# Antibody Fv design against a Paenibacillus acyl carrier protein

The binder covers a mostly helical surface of an acyl carrier protein from Paenibacillus, where exposed leucine, isoleucine, valine and phenylalanine side chains lie among several lysines and a glutamate.

Target sequence: MTLKEIVADILAIPDKETIHEDLSPQNAPEWTSLKHIKLITTIEDTYKVKFSFKEVKSLKNLAAFITVLKSKGVSNEIFE

Starting Fv: VH: QVQLQESGPGLVKPSETLSLTCTVSGFSISDNLVHWVRQAPGKGLEWLGVIGGDDFKSYNTPFTSRLTISVDTSKNQFSLKLSSVTAADTAVYYCAREEDFSFDHWGQGTLVTVSS VL: EIVLTQSPDFQSVTPKEKVTITCRASQSDDYDIHWYQQKPDQSPKLLIKHTSELASGIPSRFSGSGSGTDFTLTINSLEAEDAATYYCQQLDRVVATFGQGTKLEIK

The two are predicted to dock like this:
């Protein structure tokens, strides 16, 4: 399951192709406090990673998720 | 204005089920998490579990066999049931809203005494 | 599983004094610590969030600091109304852990 698929599912975005790296709680009203926690936990469970607290604080937009996930060595195909 | 208010019976007999409700206002229950925390007389705070308005939930490990937390979005209510209670479950029970990883609003608390 | 240990458990203090309360985490996971104040017969109140950020409406005499495993709450000039029990807390995703509490009494 790709990162964009997870984001679209959790945020209830109809077309995952509209999702860009700059997507954030500030520009996406769908990205509520509840959804933010669900994104973190779902991504951790799906990709078998654990974000440190410093990393969790850094997760301010989709670009930040991509950066941290790459640093943890996840497969590049999830970013498609 | 954000408000949370706990309600339920003040006295529960041993071995029975404790049932509480948390009625909320001033925020959307679909957007937030609500936590349940208890405090035995003269003791510290003990986290019980969390629920979201979409029925997302997680329980503190020692309580997983006895604790049920639920939500009724039509009533703006979260509920807690704790089965098989003993005197050790006597406490003030709080609900609290989580915002930005901290508990920014708490209910007033409701004392539940487990006694025969 | 993380444990938060506060020091001291109890302290008798004089108004206008500087008071420091510590919270030690059993693991260094770079977690922020939140602080709550609980006055007798009242609900806890958020005091400090994210280690050092004052919650809305909290007097500037309160401050927080720390990193790693060691965190402090400081009251720079204690007032009589600060007599309360103080709790540190860590929130790991949705799992909350509280310290055992520090009770301050005014002498």
């Amino acid at each position: 399951m790709t990162l964009k698929e997870i984001v679209a599912d959790i945020l209830a975005i109809p077309d995952k192709e509209t999702i860009h790296e700059d997507l954030s709680p500030q520009n996406a009203p769908e990205w509520t406090s509840l959804k933010h926690i669900k994104l973190i936990t779902t991504i951790e469970d799906t990709y078998k990673v654990k974000f440190s607290f410093k990393e969790v604080k850094s997760l301010k937009n989709l670009a930040a998720f991509i950066t941290v996930l790459k640093s943890k060595g996840v497969s590049n195909e999830i970013f498609e | 204005q954000v408000q949370l208010q706990e309600s339920g019976p003040g006295l529960v007999k041993p071995s029975e089920t404790l049932s509480l409700t948390c009625t909320v206002s001033g925020f959307s229950i679909s957007d937030n998490l609500v936590h349940w925390v208890r405090q035995a007389p003269g003791k510290g705070l003990e986290w019980l579990g969390v629920i979201g308005g979409d029925d997302f939930k997680s329980y503190n490990t020692p309580f997983t066999s006895r604790l049920t937390i639920s939500v009724d979005t039509s009533k703006n209510q979260f509920s807690l049931k704790l089965s098989s209670v003993t005197a050790a479950d006597t406490a003030v029970y709080y609900c609290a809203r989580e915002e930005d990883f901290s508990f920014d609003h708490w209910g007033q608390g409701t004392l539940v005494t487990v006694s025969s | 599983e993380i444990v938060l240990t506060q020091s001291p458990d109890f302290q008798s203090v004089t108004p206008k004094e500087k008071v420091t309360i510590t919270c030690r985490a059993s693991q260094s996971d770079d977690y922020d610590i939140h602080w709550y104040q609980q006055k007798p017969d009242q609900s806890p109140k958020l005091l400090i969030k994210h280690t050092s950020e004052l919650a809305s409406g909290i007097p500037s005499r309160f401050s927080g600091s720390g990193s790693g495993t060691d965190f402090t709450l400081t009251i720079n000039s204690l007032e009589a109304e600060d007599a309360a029990t103080y709790y540190c807390q860590q929130l790991d995703r949705v799992v909350a852990t509280f310290g055992q509490g520090t009770k301050l009494e005014i002498k």

Every structure here is modeled, and every statement about binding is a prediction drawn from those models rather than a measurement. Binder residues carry H: or L: for the heavy or light chain, and target residues have no prefix. Numbering is sequential along each chain, not an antibody scheme.

At the start, the heavy chain covers T32, L34, I37, K38 and V56, while the light chain meets T41, E44, F51, F53 and K57. Each mutant is built on, and compared with, the current lead, initially this Fv.

## Mutant 1

H:D31S + L:Y31M is predicted to strengthen binding and becomes the current lead. In CDR-H1, serine keeps aspartate's packing against T32 and its backbone hydrogen bond with L34, and adds another with the S33 backbone. In CDR-L1, methionine replaces tyrosine against F53, which L:D92 now also contacts. Either mutation could account for the gain.

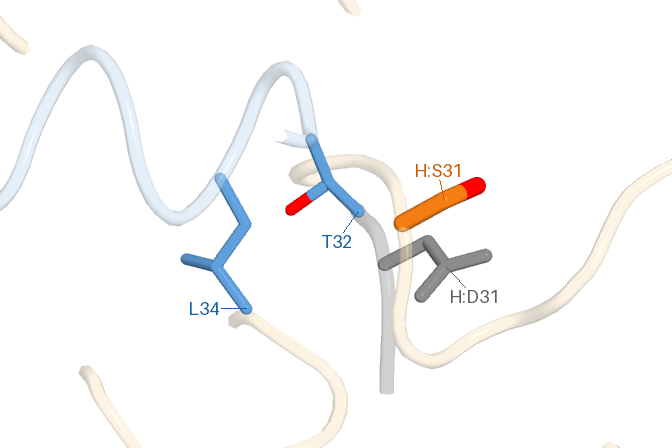
H:D31S beside T32 and L34, with the old side chain gray, the new one orange and target residues blue. Here and below, any dashes link polar atoms that lie close in one sampled model; the text follows the consensus of the predictions, so the two can differ.

## Mutant 2

With H:S31H + L:D29V, predicted affinity decreases. Histidine makes a backbone hydrogen bond to T32 but gives up serine's packing there and its bonds with S33 and L34, perhaps because the ring cannot sit as close. In CDR-L1, valine only grazes the target, as aspartate does.

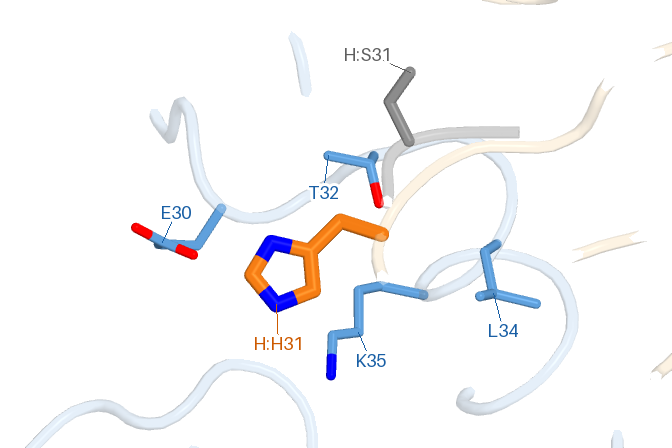
H:S31H with E30, T32, L34 and K35.

## Mutant 3

H:S58F + L:R93I is expected to reduce affinity sharply. The CDR-L3 arginine rests against T41, forms a salt bridge with E44 and hydrogen-bonds to the F51 backbone. Isoleucine's side chain can make neither polar contact. The Fv adopts another pose, with L:I93 against H36 and K60, and the previously uninvolved CDR-H2 position H:58 against F53, V56 and K57.

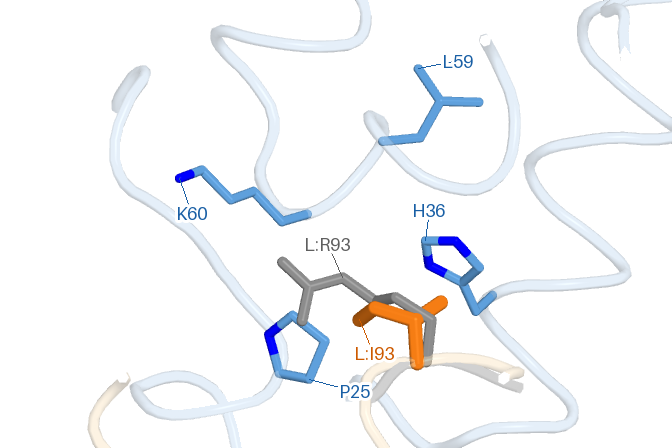
L:R93I with P25, H36, L59 and K60, the old binder superimposed on the new pose.

## Mutant 4

H:S30H + L:L91I increases predicted affinity, and both mutations are carried forward. Before and after, H:30 in CDR-H1 only brushes T32 and L34, as L:91 in CDR-L3 does F53. L:R93 loses its packing against T41, so the contacts do not explain the gain.

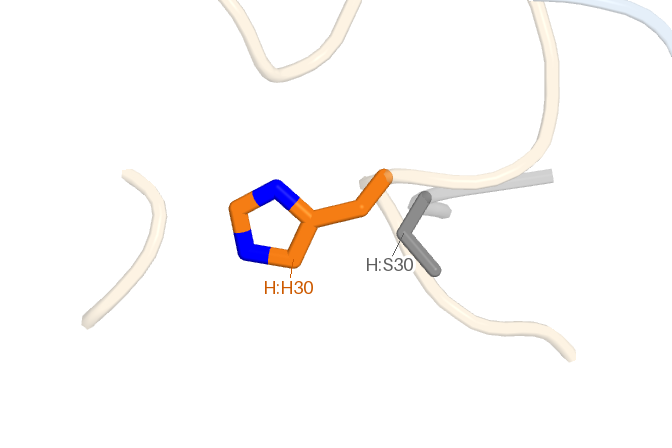
H:S30H, with no target residue near enough to draw.

## Mutant 5

L:R93W + L:V94L is predicted to weaken binding greatly. The mutant cannot be placed reliably on the target, so its contacts are unknown. Replacing arginine's links to E44 and F51 with a bulky ring is a plausible cause, although enlarging L:V94, which skims I37, may contribute.

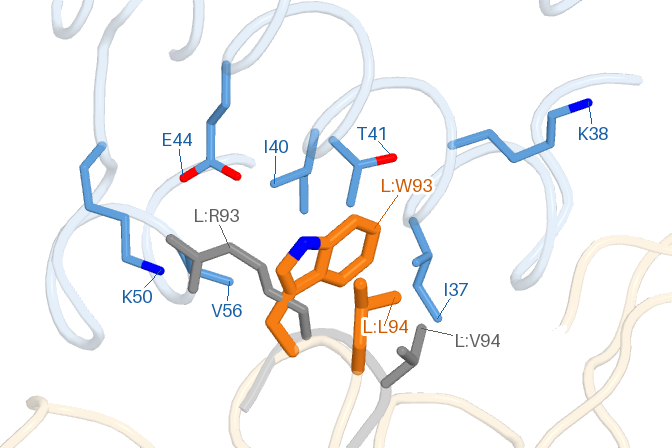
L:R93W + L:V94L overlaid on the earlier pose, near I37, I40, T41 and E44.

## Mutant 6

For H:G53P + L:S28Q, predicted affinity decreases steeply. Proline in CDR-H2 packs against L34, which glycine hardly reaches, while L:28 in CDR-L1 stays off the target. Other contacts appear, including a salt bridge from H:D100 to K60, leaving the loss unexplained. Proline may restrict a backbone that needs glycine's freedom.

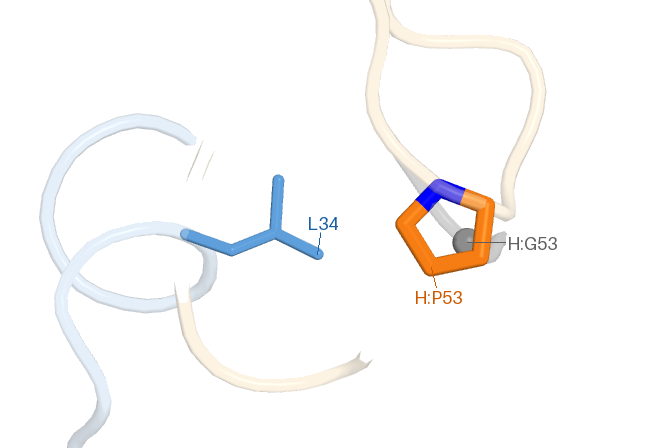
H:G53P beside L34.

## Mutant 7

L:D32E + L:R93E leaves predicted affinity about the same, and the current lead stays. In CDR-L1, the longer acid preserves the salt bridge with K57. L:E93 loses arginine's bonds to E44 and F51 and sits near the like charge of E44, but packs against I40 and pairs with K50, as L:D92 now does too. With both charges nearby on the target, this position seems able to accept either sign.

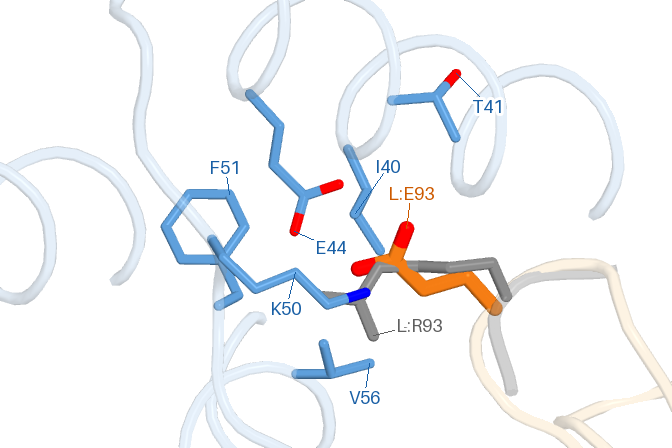
L:R93E among I40, T41, E44, K50, F51 and V56.

## Mutant 8

L:S28D + L:D32S is expected to reduce affinity. L:28 still makes no lasting contact. L:S32 lies against F53 instead of pairing with K57, while L:I2 and L:D92 come away from F53. The missing salt bridge is a likely cost, apparently not repaid by a new hydrogen bond from H:E99 to S33.

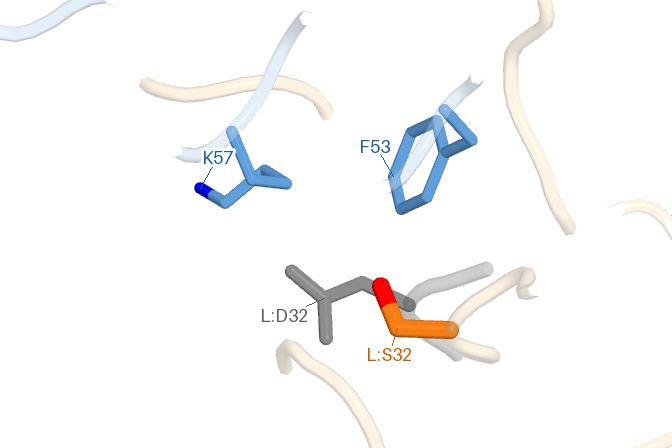
L:D32S with F53 and K57.

## Mutant 9

Predicted affinity after H:H30S + H:E98Q is essentially unchanged, and neither mutation is kept. Both positions remain peripheral, H:30 near L34 and H:98, in CDR-H3, near S33 and I37. H:F56 gains packing against L34 while H:S31 loses its bond with S33. Neither the histidine nor this negative charge appears essential.

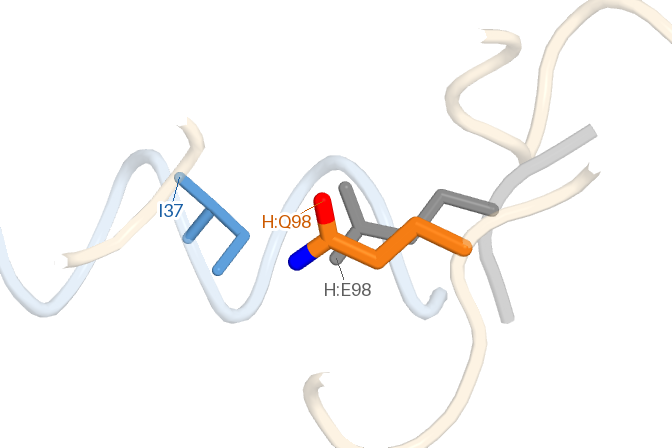
H:E98Q near I37.

## Mutant 10

L:M31Y + L:V95T is predicted to weaken binding. The restored tyrosine contacts F53 as methionine does, and L:95 in CDR-L3 has no stable contact in either form. Flexible methionine may fit the ring better, consistent with mutant 1, but neither comparison isolates it.

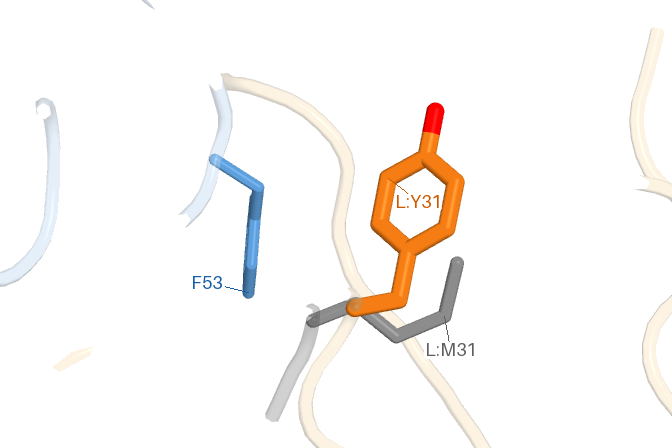
L:M31Y beside F53.

## Mutant 11

H:F101W + L:R93K is expected to enhance affinity and becomes the current lead. In CDR-H3, tryptophan keeps phenylalanine's contacts with I37 and V56 and also reaches I40. Lysine retains arginine's E44 salt bridge and F51 backbone hydrogen bond while adding packing against I40, E44 and F51. Both may help by covering more nonpolar surface without sacrificing polar bonds. Elsewhere, L:D30 gains a backbone hydrogen bond to K57.

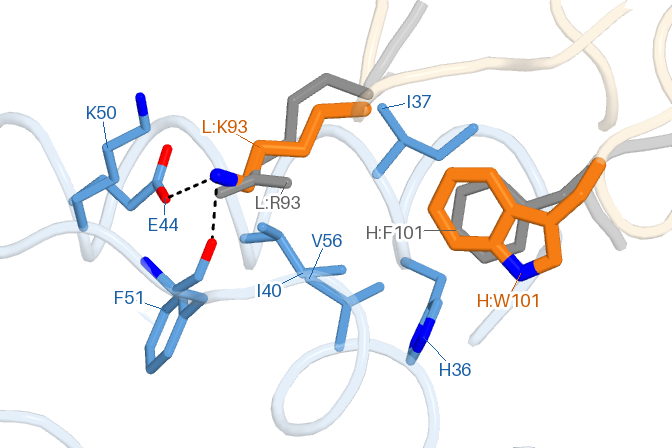
L:R93K and H:F101W around I37, I40, E44, F51 and V56.

## Mutant 12

With H:E99K + L:V94F, predicted affinity decreases markedly, and no reliable pose emerges. In the current lead, H:E99 in CDR-H3 lightly touches S33, and L:V94 skims I37 and T41. A charge reversal facing a lysine-rich surface could be responsible, as could crowding by the phenyl ring.

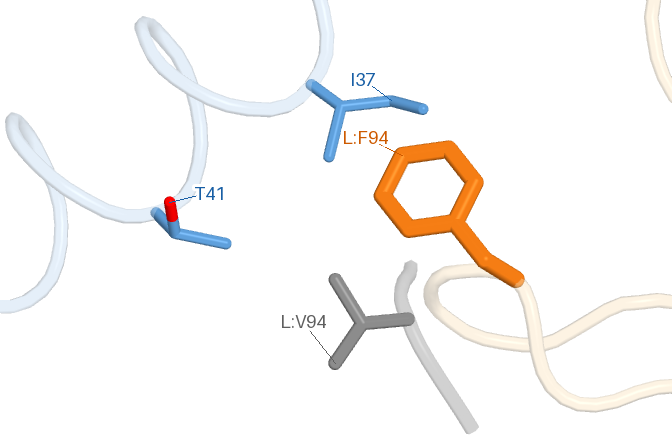
L:V94F with I37 and T41.

## Mutant 13

H:E98D + L:D30N is predicted to weaken binding substantially. The shorter acid at H:98 remains marginal to S33 and I37. In CDR-L1, asparagine packs against K54 in place of aspartate's backbone bond to K57, and L:K93 loses packing against F51. Removing a negative charge near the target's lysines may be the larger cost.

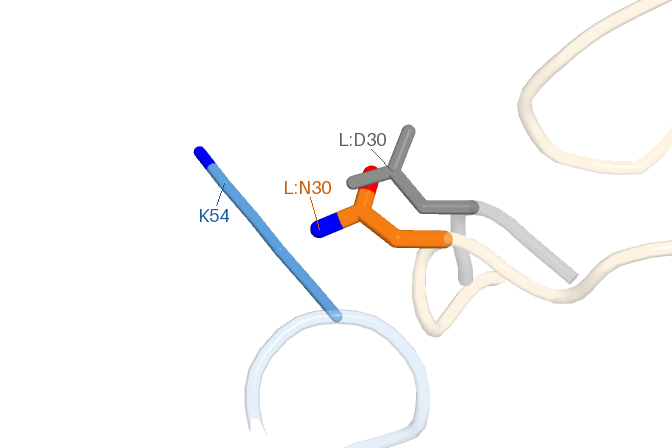
L:D30N beside K54.

## Mutant 14

H:S31V + H:S58F increases predicted affinity, making this the current lead. Valine preserves serine's T32 packing and backbone bonds with S33 and L34, while H:58 has no settled contact before or after. Packing is lost between H:D54 and K38 and between H:W101 and I40, so the contacts offer no clear reason for the gain. Since H:S58F is tolerated here, L:R93I is the likelier cause of the loss in mutant 3.

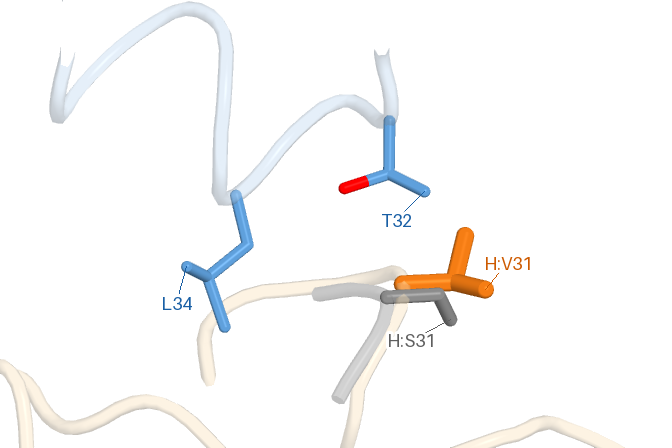
H:S31V with T32 and L34.

## Mutant 15

L:D29K + L:D32N is expected to reduce affinity severely. Lysine loosens aspartate's contact with F53, asparagine cannot keep the K57 salt bridge, and L:D30 loses its bond to K57 too. As in mutant 13, a less acidic CDR-L1 seems poorly matched to this basic patch.

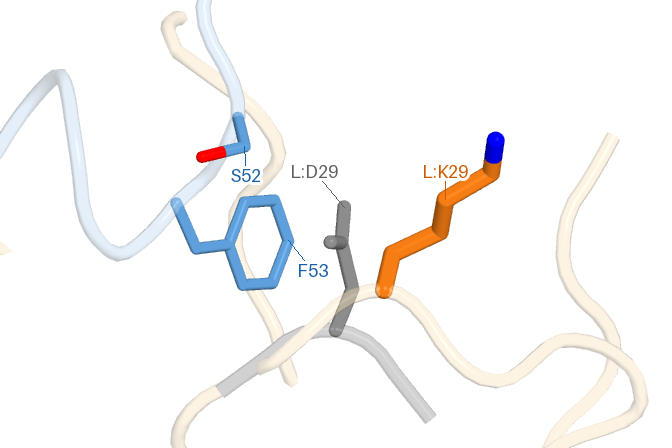
L:D29K near S52 and F53.

## Mutant 16

H:D54G + L:D29T brings a large decrease in predicted affinity. Glycine removes the CDR-H2 aspartate's packing against L34 and its salt bridges with K35 and K38, although H:D55 picks up K38. Threonine leaves F53, as does L:I2, and the bond from L:D30 to K57 disappears. Both chains lose contacts, so either mutation may be responsible.

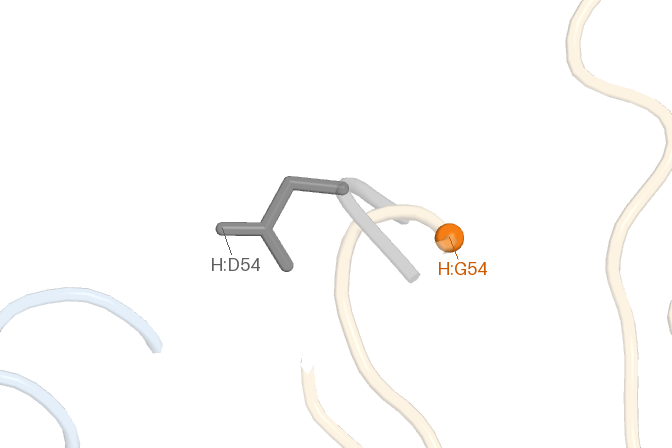
H:D54G, with the old binder superimposed on the new pose and no target residue near enough to draw.

## The best design

Mutant 14 is the best overall, with a confidently modeled interface and much higher predicted affinity than the starting Fv. Relative to the start, it carries H:S30H + H:D31V + H:S58F + H:F101W + L:Y31M + L:L91I + L:R93K.

Final sequence: VH: QVQLQESGPGLVKPSETLSLTCTVSGFSIHVNLVHWVRQAPGKGLEWLGVIGGDDFKFYNTPFTSRLTISVDTSKNQFSLKLSSVTAADTAVYYCAREEDWSFDHWGQGTLVTVSS VL: EIVLTQSPDFQSVTPKEKVTITCRASQSDDMDIHWYQQKPDQSPKLLIKHTSELASGIPSRFSGSGSGTDFTLTINSLEAEDAATYYCQQIDKVVATFGQGTKLEIK

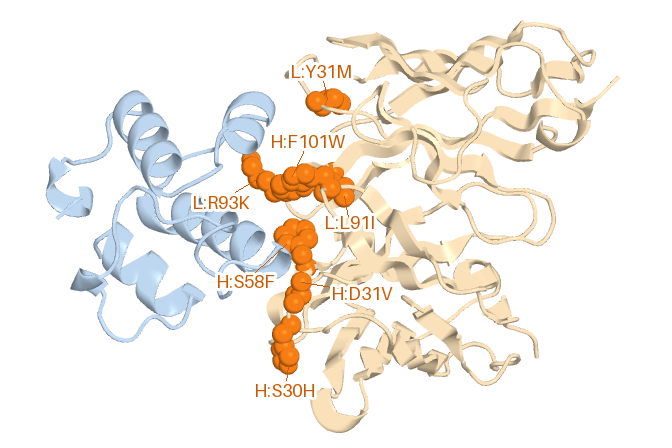
The final complex, with the target pale blue, the binder pale orange and side chains that differ from the start as orange spheres.

## What this target wants

Because the mutations come in pairs, preferences at single positions are inferences. The predictions favor nonpolar cover for the exposed hydrophobic residues: a large aromatic at H:101 over I37 and V56, alongside H:L33 on L34 and I37, and methionine at L:31 against F53. At H:31 they favor a compact, uncharged residue, serine or valine, that lets the backbone bond with S33 and L34.

Around these contacts, they favor acids facing the lysines: H:D54 toward K35 and K38, L:D30 near K54 and K57, and aspartate or glutamate at L:32 toward K57. L:93 suits a long, flexible, charged side chain, with lysine in the best design reaching both E44 and the F51 backbone.

The predictions argue against removing those acids or L:D29, and against hydrophobic residues at L:93. More tentatively, they disfavor larger side chains at L:94, histidine at H:31, proline at H:53 and lysine at H:99.